Target, a DUF47 family protein from Euryarchaeota (possibly a single domain of it): MRCTICMVTASAVLEFLGKLVPGYDYRSKMSRLNTDRSVREKLVRELRKSATNLKEVSDLAYRDGRREVVDHIKDVLKGIDLFTVEIEGAPFGQSPLLKTDNVSDDDIDHMIEFDRQLALSLEIITKTSELVYEHVLKGETSDIVMQVRKVKKELDLMKNTFSDRLDYFMKR

Starting nanobody (VHH): QVQLVESGGGLVQVGGSLRLSCVVSGSISRVLSVGWYRQAPGKRREMVADIIPGGILMYAGSVKGRFTISRDNAKKTSYLQMNNVKPEDTGVYYCRLFSSRLYWGQGTQVTVSS

Here is the predicted structure of the unmutated complex.
Amino acid sequence: MRCTICMVTASAVLEFLGKLVPGYDYRSKMSRLNTDRSVREKLVRELRKSATNLKEVSDLAYRDGRREVVDHIKDVLKGIDLFTVEIEGAPFGQSPLLKTDNVSDDDIDHMIEFDRQLALSLEIITKTSELVYEHVLKGETSDIVMQVRKVKKELDLMKNTFSDRLDYFMKR
Amino acid sequence: QVQLVESGGGLVQVGGSLRLSCVVSGSISRVLSVGWYRQAPGKRREMVADIIPGGILMYAGSVKGRFTISRDNAKKTSYLQMNNVKPEDTGVYYCRLFSSRLYWGQGTQVTVSS
């Protein structure tokens, strides 16, 4: 049973993250490694889903002669591929914060905030990639470049946030 | 170095209004969120309101519809407009900013009197 004193704010953020990553918990030493692994796996899985949608859009745009759309999507797809490889190759199980018997409230706040920012960017990428796919199916193509640029922007933000997260987890 | 300085706290009557300000000084690169947290005696610090990427506003359920967060990027200032305050709103209010790490202000006391 969770602490009732911390439930209002922690519950809202933890409810959001808990829907994306079941069993989300950095307080328990045993759960910290599983939580970190699950966050990383969720990021990779959802990014690959978005890449599949964007590959379909690229194929349709190519058939329609929309070279500018194809080029922007290829840039995003390269970014996703590189980022998912980076996530999967990042050090795991070596973090002092994940191994300690005692973790400070400040450290927990940082770990949660990194994950919240990653999850928010992931949601934007997922929703925008689905929107682009739906627009192409309807033959509505005027906004596609702008929407693909939005995905690229969020992807770059995620890459920076994940890098900062890794640095934080590996400190000391 | 980056500093966050809150102002505008004080005594306010139940049902009244108060506006908190947070000025960010120093050089800070990519700001991912700016928000307000509060801590009542004997409780953990809790989120009150947050501005996240894309300009999306998040509120704790206990303050939704009563409090409004906003910001002025030119002044490097965020605001928390507290309307229709209740006794349970009493506490120390902290400005919070996230970029590559969390930055906290010193806090400003808000006391709601009946």
């Amino acid at each position: 049973m969770r602490c009732t004193i911390c439930m209002v704010t922690a519950s809202a953020v933890l409810e959001f993250l808990g829907k994306l990553v079941p069993g989300y918990d950095y307080r328990s030493k045993m759960s910290r490694l599983n939580t970190d692994r699950s966050v990383r796996e969720k990021l990779v899985r959802e990014l690959r889903k978005s890449a599949t949608n964007l590959k379909e859009v690229s194929d349709l745009a190519y058939r329609d002669g929309r070279r500018e759309v194809v080029d922007h999507i290829k840039d995003v797809l390269k970014g996703i591929d590189l980022f998912t490889v980076e996530i999967e190759g990042a050090p795991f199980g070596q973090s002092p914060l994940l191994k300690t018997d005692n973790v400070s409230d400040d450290d927990i706040d940082h770990m949660i905030e990194f994950d919240r920012q990653l999850a928010l960017s992931l949601e934007i990428i997922t929703k925008t990639s689905e929107l682009v796919y739906e627009h192409v199916l309807k033959g509505e193509t005027s906004d596609i470049v702008m929407q693909v640029r939005k995905v690229k922007k969020e992807l770059d933000l995620m890459k920076n946030t994940f890098s900062d997260r890794l640095d934080y987890f590996m400190k000391r | 170095q980056v500093q966050l300085v809150e102002s505008g706290g004080g005594l306010v009557q139940v049902g009244g209004s108060l506006r908190l300000s947070c000025v960010v000084s120093g050089s800070i690169s990519r700001v991912l969120s700016v928000g307000w947290y509060r801590q009542a005696p004997g409780k953990r610090r809790e989120m009150v309101a947050d501005i996240i990427p894309g300009g999306i506003l998040m509120y704790a359920g206990s303050v939704k519809g009563r409090f409004t967060i906003s910001r002025d990027n030119a002044k490097k200032t965020s605001y928390l407009q507290m309307n229709n305050v209740k006794p349970e709103d009493t506490g120390v209010y902290y400005c919070r900013l996230f970029s590559s790490r969390l930055y906290w202000g010193q806090g400003t006391q808000v006391t709601v009197s009946s």

The site was mostly helical. It included the target's stretch from Asp109 to Ile124, a second stretch from Glu154 to Tyr168, and a patch near the N-terminus around Ile5 and Thr9. Residues are numbered sequentially along each chain, with no antibody numbering scheme. All structures and effects on binding described here were computed, and none was measured.

## Step 1: D50E, M58I and L102F

In the binder's CDR2, Asp50 formed a salt bridge with the target's Arg116, close to the like-charged Glu113, and Met58 grazed Arg116. In CDR3, Leu102 lay against the target's Asp109 and His110, with a backbone hydrogen bond to the latter.

The variant ranked about level with the starting design and was not kept. The pose shifted, but Glu50 retained both the bridge and the awkward acidic neighbor. Ile58 only brushed the target, while Phe102 kept the old contacts and added Glu113. The chemistry at each position was largely conserved, which probably explained the tie.

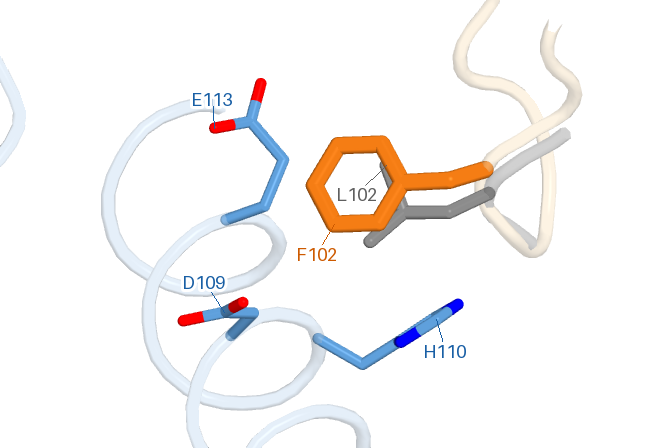
L102F beside the target's Asp109, His110 and Glu113, with the old side chain in gray, the new one in orange and target residues in blue. Throughout, dashed lines are the polar contacts of just the one model drawn; the discussion ignores those that don't recur across predictions.

## Step 2: R30V and R96I

Arg30 in CDR1 had no stable contact with the target. Arg96 in CDR3 rested on the target's Glu113 and formed a salt bridge with it, although the positive Arg116 was nearby.

This pair ranked far lower, and no reliable pose emerged. Isoleucine cannot pair with a carboxylate, so losing the bridge was the likelier cause, though the two edits were not separated.

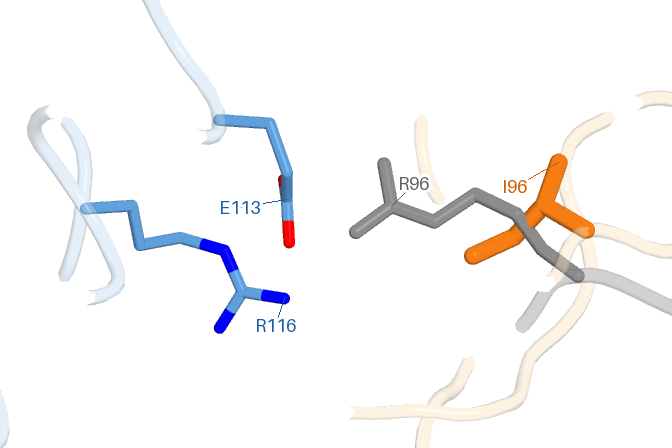
R96I with the target's Glu113 and Arg116.

## Step 3: F98W and S100T

Both edits fell in CDR3. Phe98 sat against the target's Glu113, Phe114 and Gln117, and Ser100 touched its Asp164.

The changes were expected to reduce affinity. Trp98 reached the same residues, but the pose moved, Thr100 only skimmed Phe114 and Asp164, and the binder's Leu32 lost the target's Gln117. The larger ring may have displaced the binder, though the branched threonine could also have contributed.

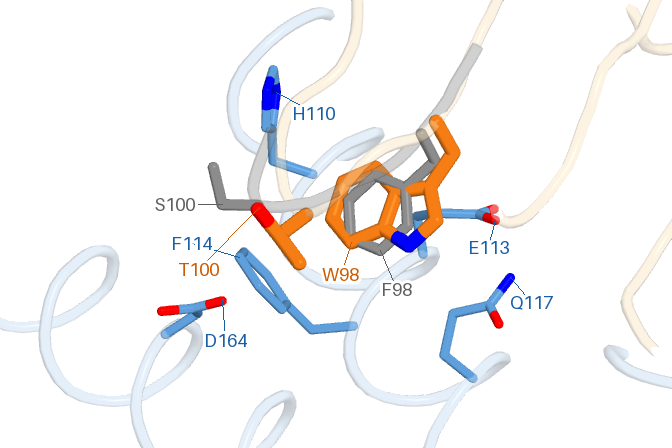
F98W and S100T among the target's His110, Glu113, Phe114, Gln117 and Asp164.

## Step 4: I52M and F98I

Ile52 in CDR2 made a hydrophobic contact with the target's Leu120. Phe98 again gave up its ring, which had covered Glu113, Phe114 and Gln117 on the target.

The result ranked far below the running best and could not be placed with confidence. Both replacements were hydrophobic, so shape may have mattered more than polarity, but neither edit could be blamed individually.

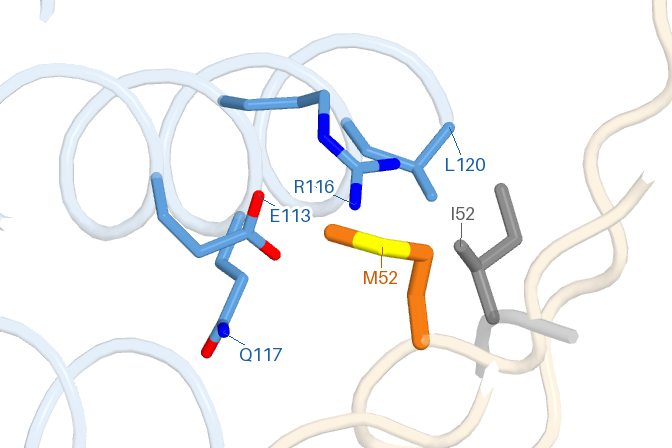
I52M near the target's Glu113, Arg116, Gln117 and Leu120.

## Step 5: R30L and R96N

This step returned to the binder's Arg30, which had no regular partner, and Arg96, which bridged to the target's Glu113.

A large reduction in affinity was predicted. In the shifted pose, Leu30 just reached the target's Leu157, and Asn96 held no lasting contact. Together with step 2, this suggested that position 96 needed arginine's reach and charge, although Arg30 had been replaced both times.

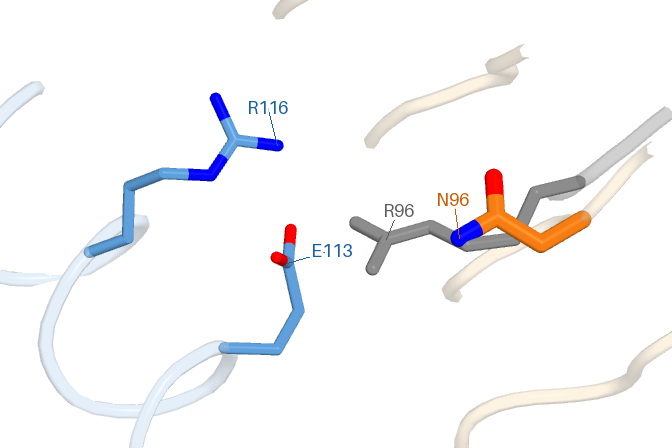
R96N with the target's Glu113 and Arg116.

## Step 6: S33Y, I52V and F98D

Ser33 in CDR1 hydrogen-bonded to the target's Glu113. The binder's Ile52 touched the target's Leu120, and Phe98 lay across Glu113, Phe114 and Gln117.

The variant ranked much lower, with no trustworthy pose. Any of the edits could have hurt: tyrosine added bulk in place of a small donor, valine shortened a hydrophobic contact, and aspartate brought a negative charge to a position facing Glu113.

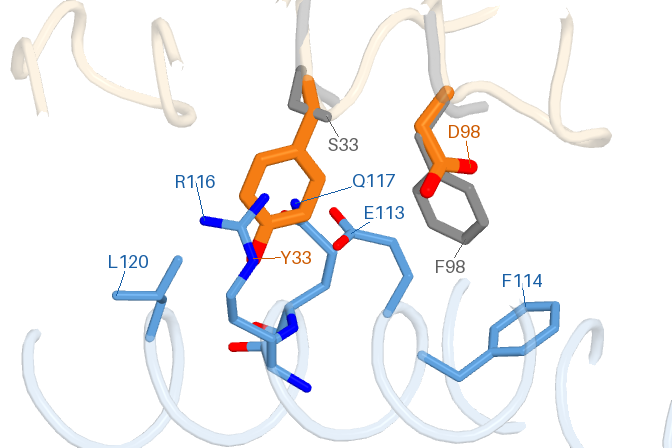
F98D and S33Y, laid onto the earlier design's pose, with the target's Glu113, Phe114, Arg116, Gln117 and Leu120.

## Step 7: F98L

Here the binder's Phe98 changed alone, isolating its contact with the target's Glu113, Phe114 and Gln117.

That one edit was expected to reduce affinity sharply, and the binding pose became uncertain. Leucine preserved hydrophobicity but lacked the flat ring, which probably fitted this surface beside the target's Phe114 particularly well.

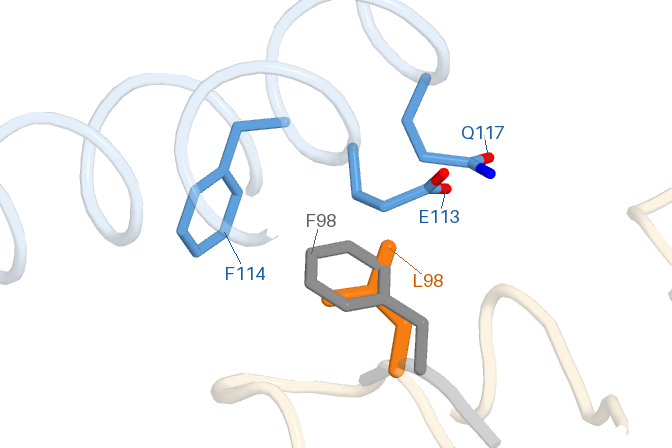
F98L against the target's Glu113, Phe114 and Gln117.

## Step 8: F98V

Valine next replaced the binder's Phe98 over the same target residues, Glu113, Phe114 and Gln117.

It too ranked far lower and gave no dependable pose. A short, branched side chain presumably could not span that patch. With step 7, this made F98I a plausible culprit in step 4.

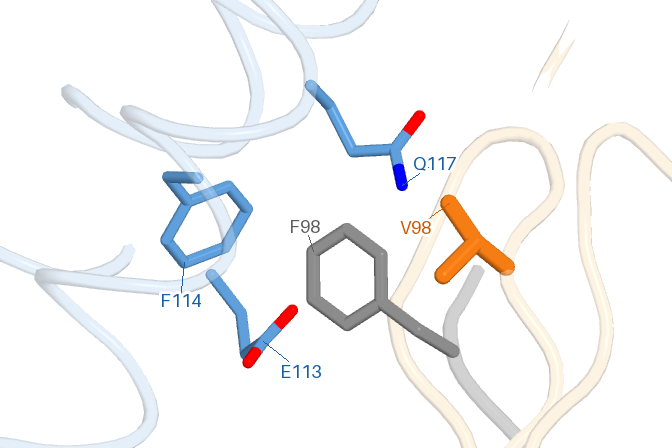
F98V against the target's Glu113, Phe114 and Gln117.

## Step 9: S100K

Ser100 in CDR3 offered only a small, neutral side chain to the target's Asp164.

The lysine variant ranked higher and became the running best. Lys100 still leaned on Asp164, without a modelled salt bridge. As the pose adjusted, the binder's Ile56 met the target's Ile124, and the binder's Arg101 met His110 and Tyr168. The gain may have come from these added contacts and from a positive charge near an acidic surface.

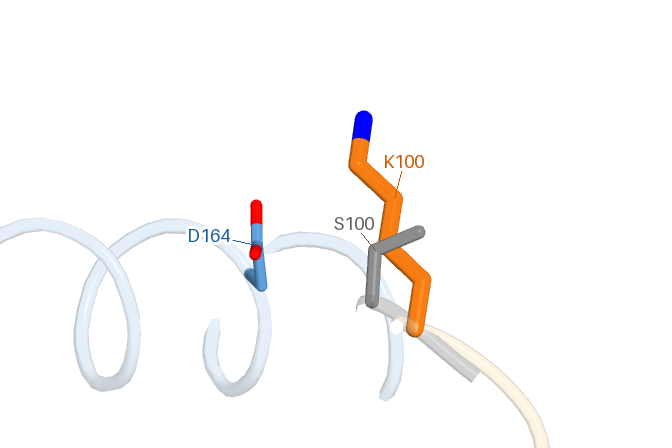
S100K beside the target's Asp164.

## Step 10: D50Y and F98Y

With Lys100 in place, two tyrosines were introduced. One replaced the binder's Asp50, which paired with the target's Arg116, and the other replaced Phe98, which contacted Glu113, Phe114 and Gln117.

Affinity was predicted to fall steeply, and no convincing pose was found. Tyr50 exchanged a charge partner for a bulky ring, while Tyr98 added a hydroxyl at a sensitive position. Either might have been responsible.

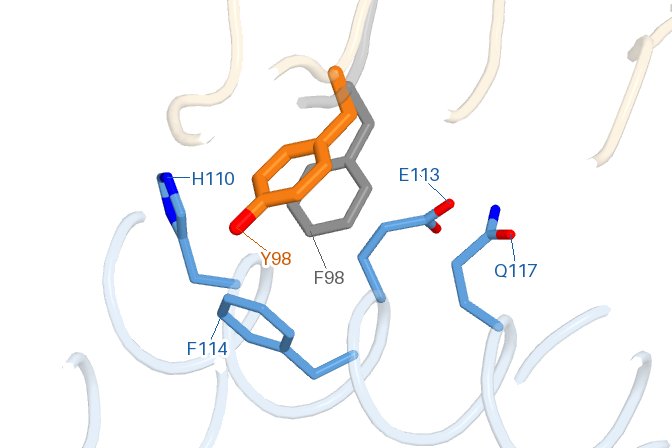
F98Y, laid onto the earlier design's pose, with the target's His110, Glu113, Phe114 and Gln117.

## Step 11: R30K and F98Y

In the running best, the binder's Arg30 had come to rest on the target's Asn160. Phe98 still covered the patch around the target's Phe114.

This combination also ranked far lower. Tyr98 touched the same residues as phenylalanine, but Lys30 found no stable partner. The binder's Leu32 and Ile56 lost the target's Gln117 and Ile124, respectively, while its Pro53 gained Gln117 and its Leu102 gained Glu113. These exchanges did not clearly explain so large a drop. The hydroxyl, shared with step 10, was a suspect, but F98Y was never tested alone.

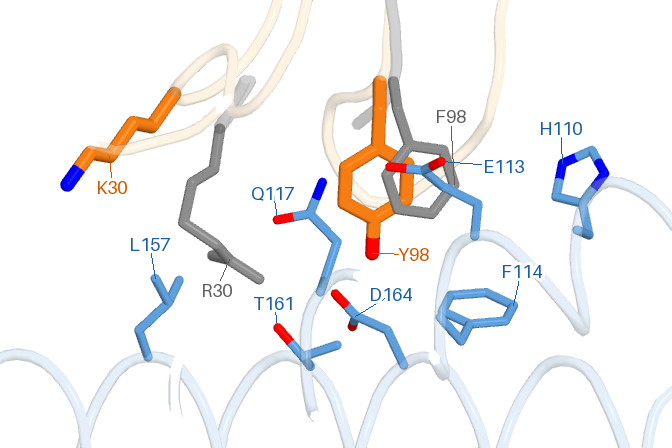
F98Y and R30K with the target's His110, Glu113, Phe114, Gln117, Leu157, Thr161 and Asp164.

## Step 12: I52L and L102I

Each edit swapped a side chain for its isomer. The binder's Ile52 touched the target's Leu120, and Leu102 lay on Asp109 and His110, with its backbone bonded to His110.

The pair was expected to enhance affinity, and both edits were carried forward. The pose shifted, yet each residue kept the same partners, so the contacts left the gain unexplained. Altered branching may have improved the fit at either position.

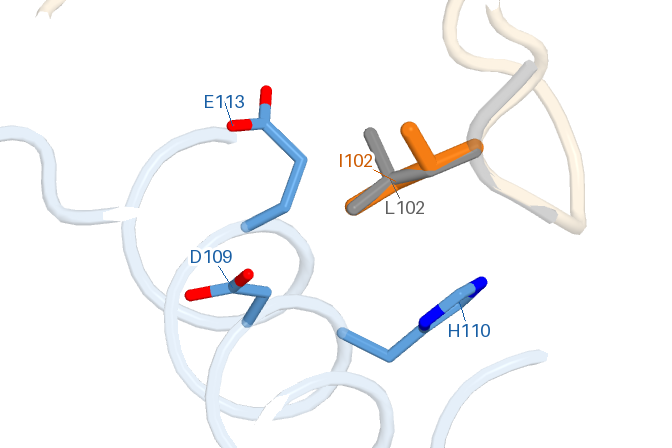
L102I beside the target's Asp109, His110 and Glu113.

## Step 13: L32R, P53R and G55I

Leu32 in CDR1 touched the target's Gln117. In CDR2, Pro53 contacted Gln117 and Leu157, while Gly55 had no consistent partner.

The triple variant ranked higher and took over as the running best. In the new pose, Arg32 formed a salt bridge with the target's Asp164, a hydrogen bond to Thr161 and a backbone hydrogen bond to Gln117. Arg53 bridged to Glu154, hydrogen-bonded to Ser121 and lay along Gln117 and Leu120. Ile55 reached the target's Ile5.

Arginine probably suited this region because its long stem could lie on the helices while its charged tip reached an acid. This step alone could not divide the credit among the edits.

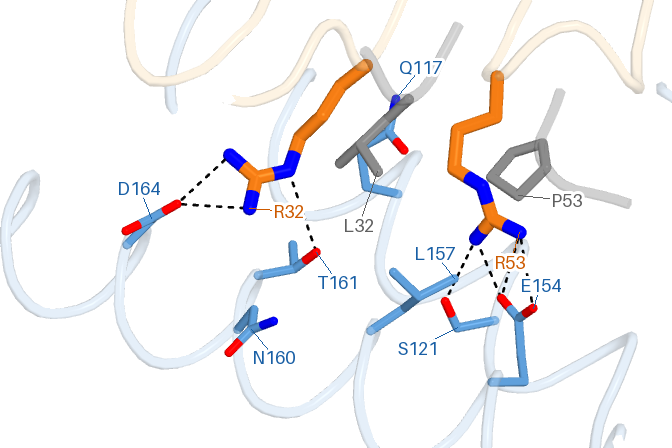
L32R and P53R among the target's Gln117, Ser121, Glu154, Leu157, Asn160, Thr161 and Asp164.

## Step 14: R53P

This edit restored proline in place of the binder's Arg53, which had engaged the target's Gln117, Leu120, Ser121 and Glu154.

The reversion ranked lower, so arginine stayed. Pro53 merely grazed Gln117, and as the pose moved, the binder's Arg32 lost its backbone bond to that residue. The binder's Arg96 and Ile102 also stopped packing against the target's Glu113. Arg53 therefore mattered in its own right, probably both through its polar bonds and by steadying the pose.

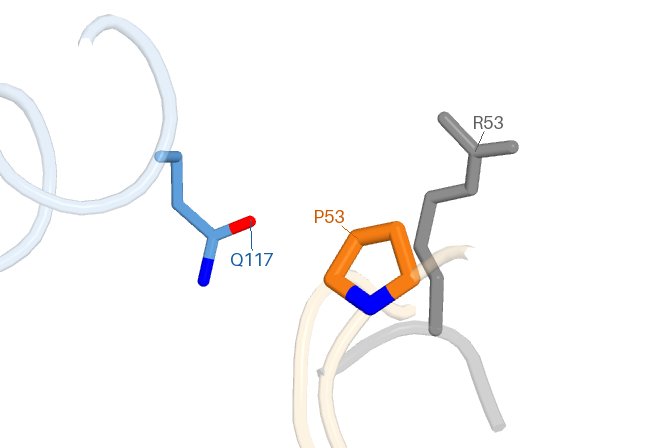
R53P near the target's Gln117, with the old binder laid onto the new pose.

## Step 15: I102T

The binder's Ile102 now rested on the target's Asp109, His110 and Glu113, and retained the backbone hydrogen bond to His110.

Threonine was expected to reduce affinity and was dropped. It kept the backbone bond and added a hydrogen bond to Asp109, but lost the packing. Elsewhere, the binder's Arg101 left the target's Tyr168, although Ser33 bonded to Glu113 and the framework's Arg44 bridged to Asp105, near the like-charged Arg27. The new polar contacts apparently did not compensate for a smaller hydrophobic surface, consistent with leucine, phenylalanine and isoleucine all being accommodated here.

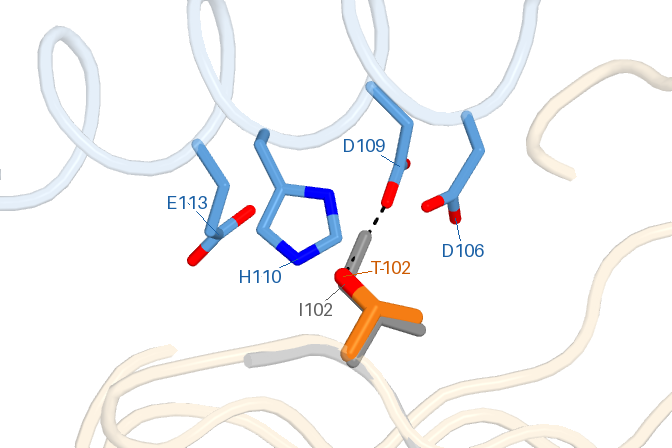
I102T with the target's Asp106, Asp109, His110 and Glu113.

## Step 16: D50Q and L57V

In CDR2, Asp50 held its salt bridge to the target's Arg116, and Leu57 lightly touched the target's Ala10.

Predicted affinity was essentially unchanged, and the running best stood. Gln50 hydrogen-bonded to Arg116, while Val57 had no persistent contact. Along with Glu50 in step 1, this suggested that a polar partner for Arg116 was enough, with or without a charge.

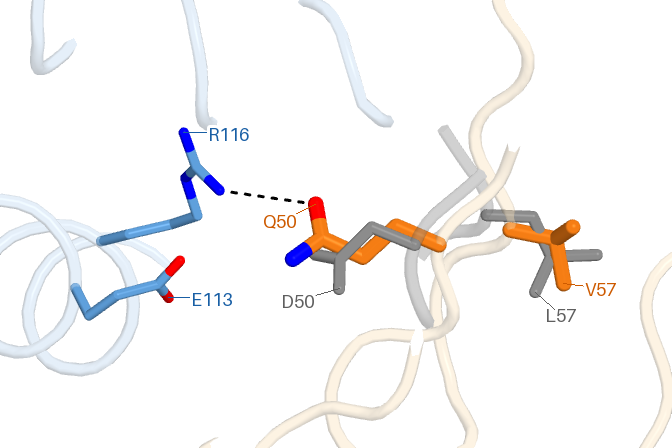
D50Q and L57V with the target's Glu113 and Arg116.

## What the target favored

The best design overall came from step 13 and carried L32R, I52L, P53R, G55I, S100K and L102I. It ranked far higher than the starting nanobody and had a confident predicted interface.

Final sequence: QVQLVESGGGLVQVGGSLRLSCVVSGSISRVRSVGWYRQAPGKRREMVADILRGIILMYAGSVKGRFTISRDNAKKTSYLQMNNVKPEDTGVYYCRLFSKRIYWGQGTQVTVSS

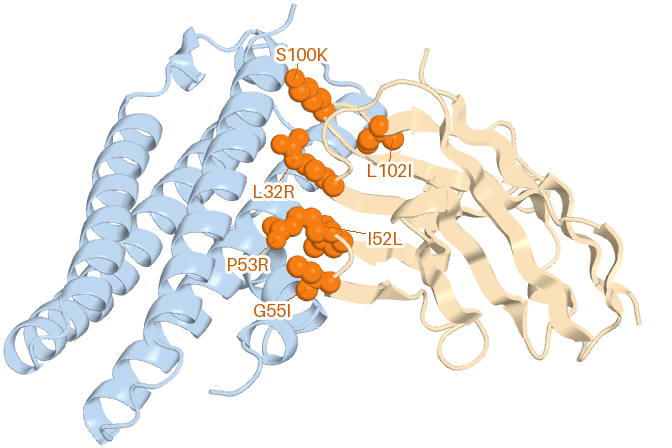
The final complex, with the target in pale blue, the binder in pale orange and side chains that differ from the start as orange spheres.

At the core, the predictions favored phenylalanine at binder position 98, over the target's Glu113, Phe114 and Gln117. They also appeared to favor Arg96, paired with Glu113, although it was only ever changed together with Arg30.

Around that core, they favored long, positive side chains facing the target's acids. The binder's Arg53 paired with Glu154, while Arg30, Arg32 and Lys100 gathered around Asp164. Single edits supported Arg53 and Lys100 directly. Position 50 faced the basic Arg116 instead and seemed to accept an acid or an amide.

Hydrophobic side chains completed the modelled interface. The binder's Leu52 lay on the target's Val13, Arg116 and Leu120, and Ile102 lay on Asp109, His110 and Glu113. The binder's Ile55, Ile56 and Met58 covered the target's N-terminal patch.

The predictions argued against replacing Phe98, since every variant that did so ranked lower, even with another aromatic ring. They also disfavored removing the arginines that paired with target acids, or trading hydrophobic packing at position 102 for a small polar side chain.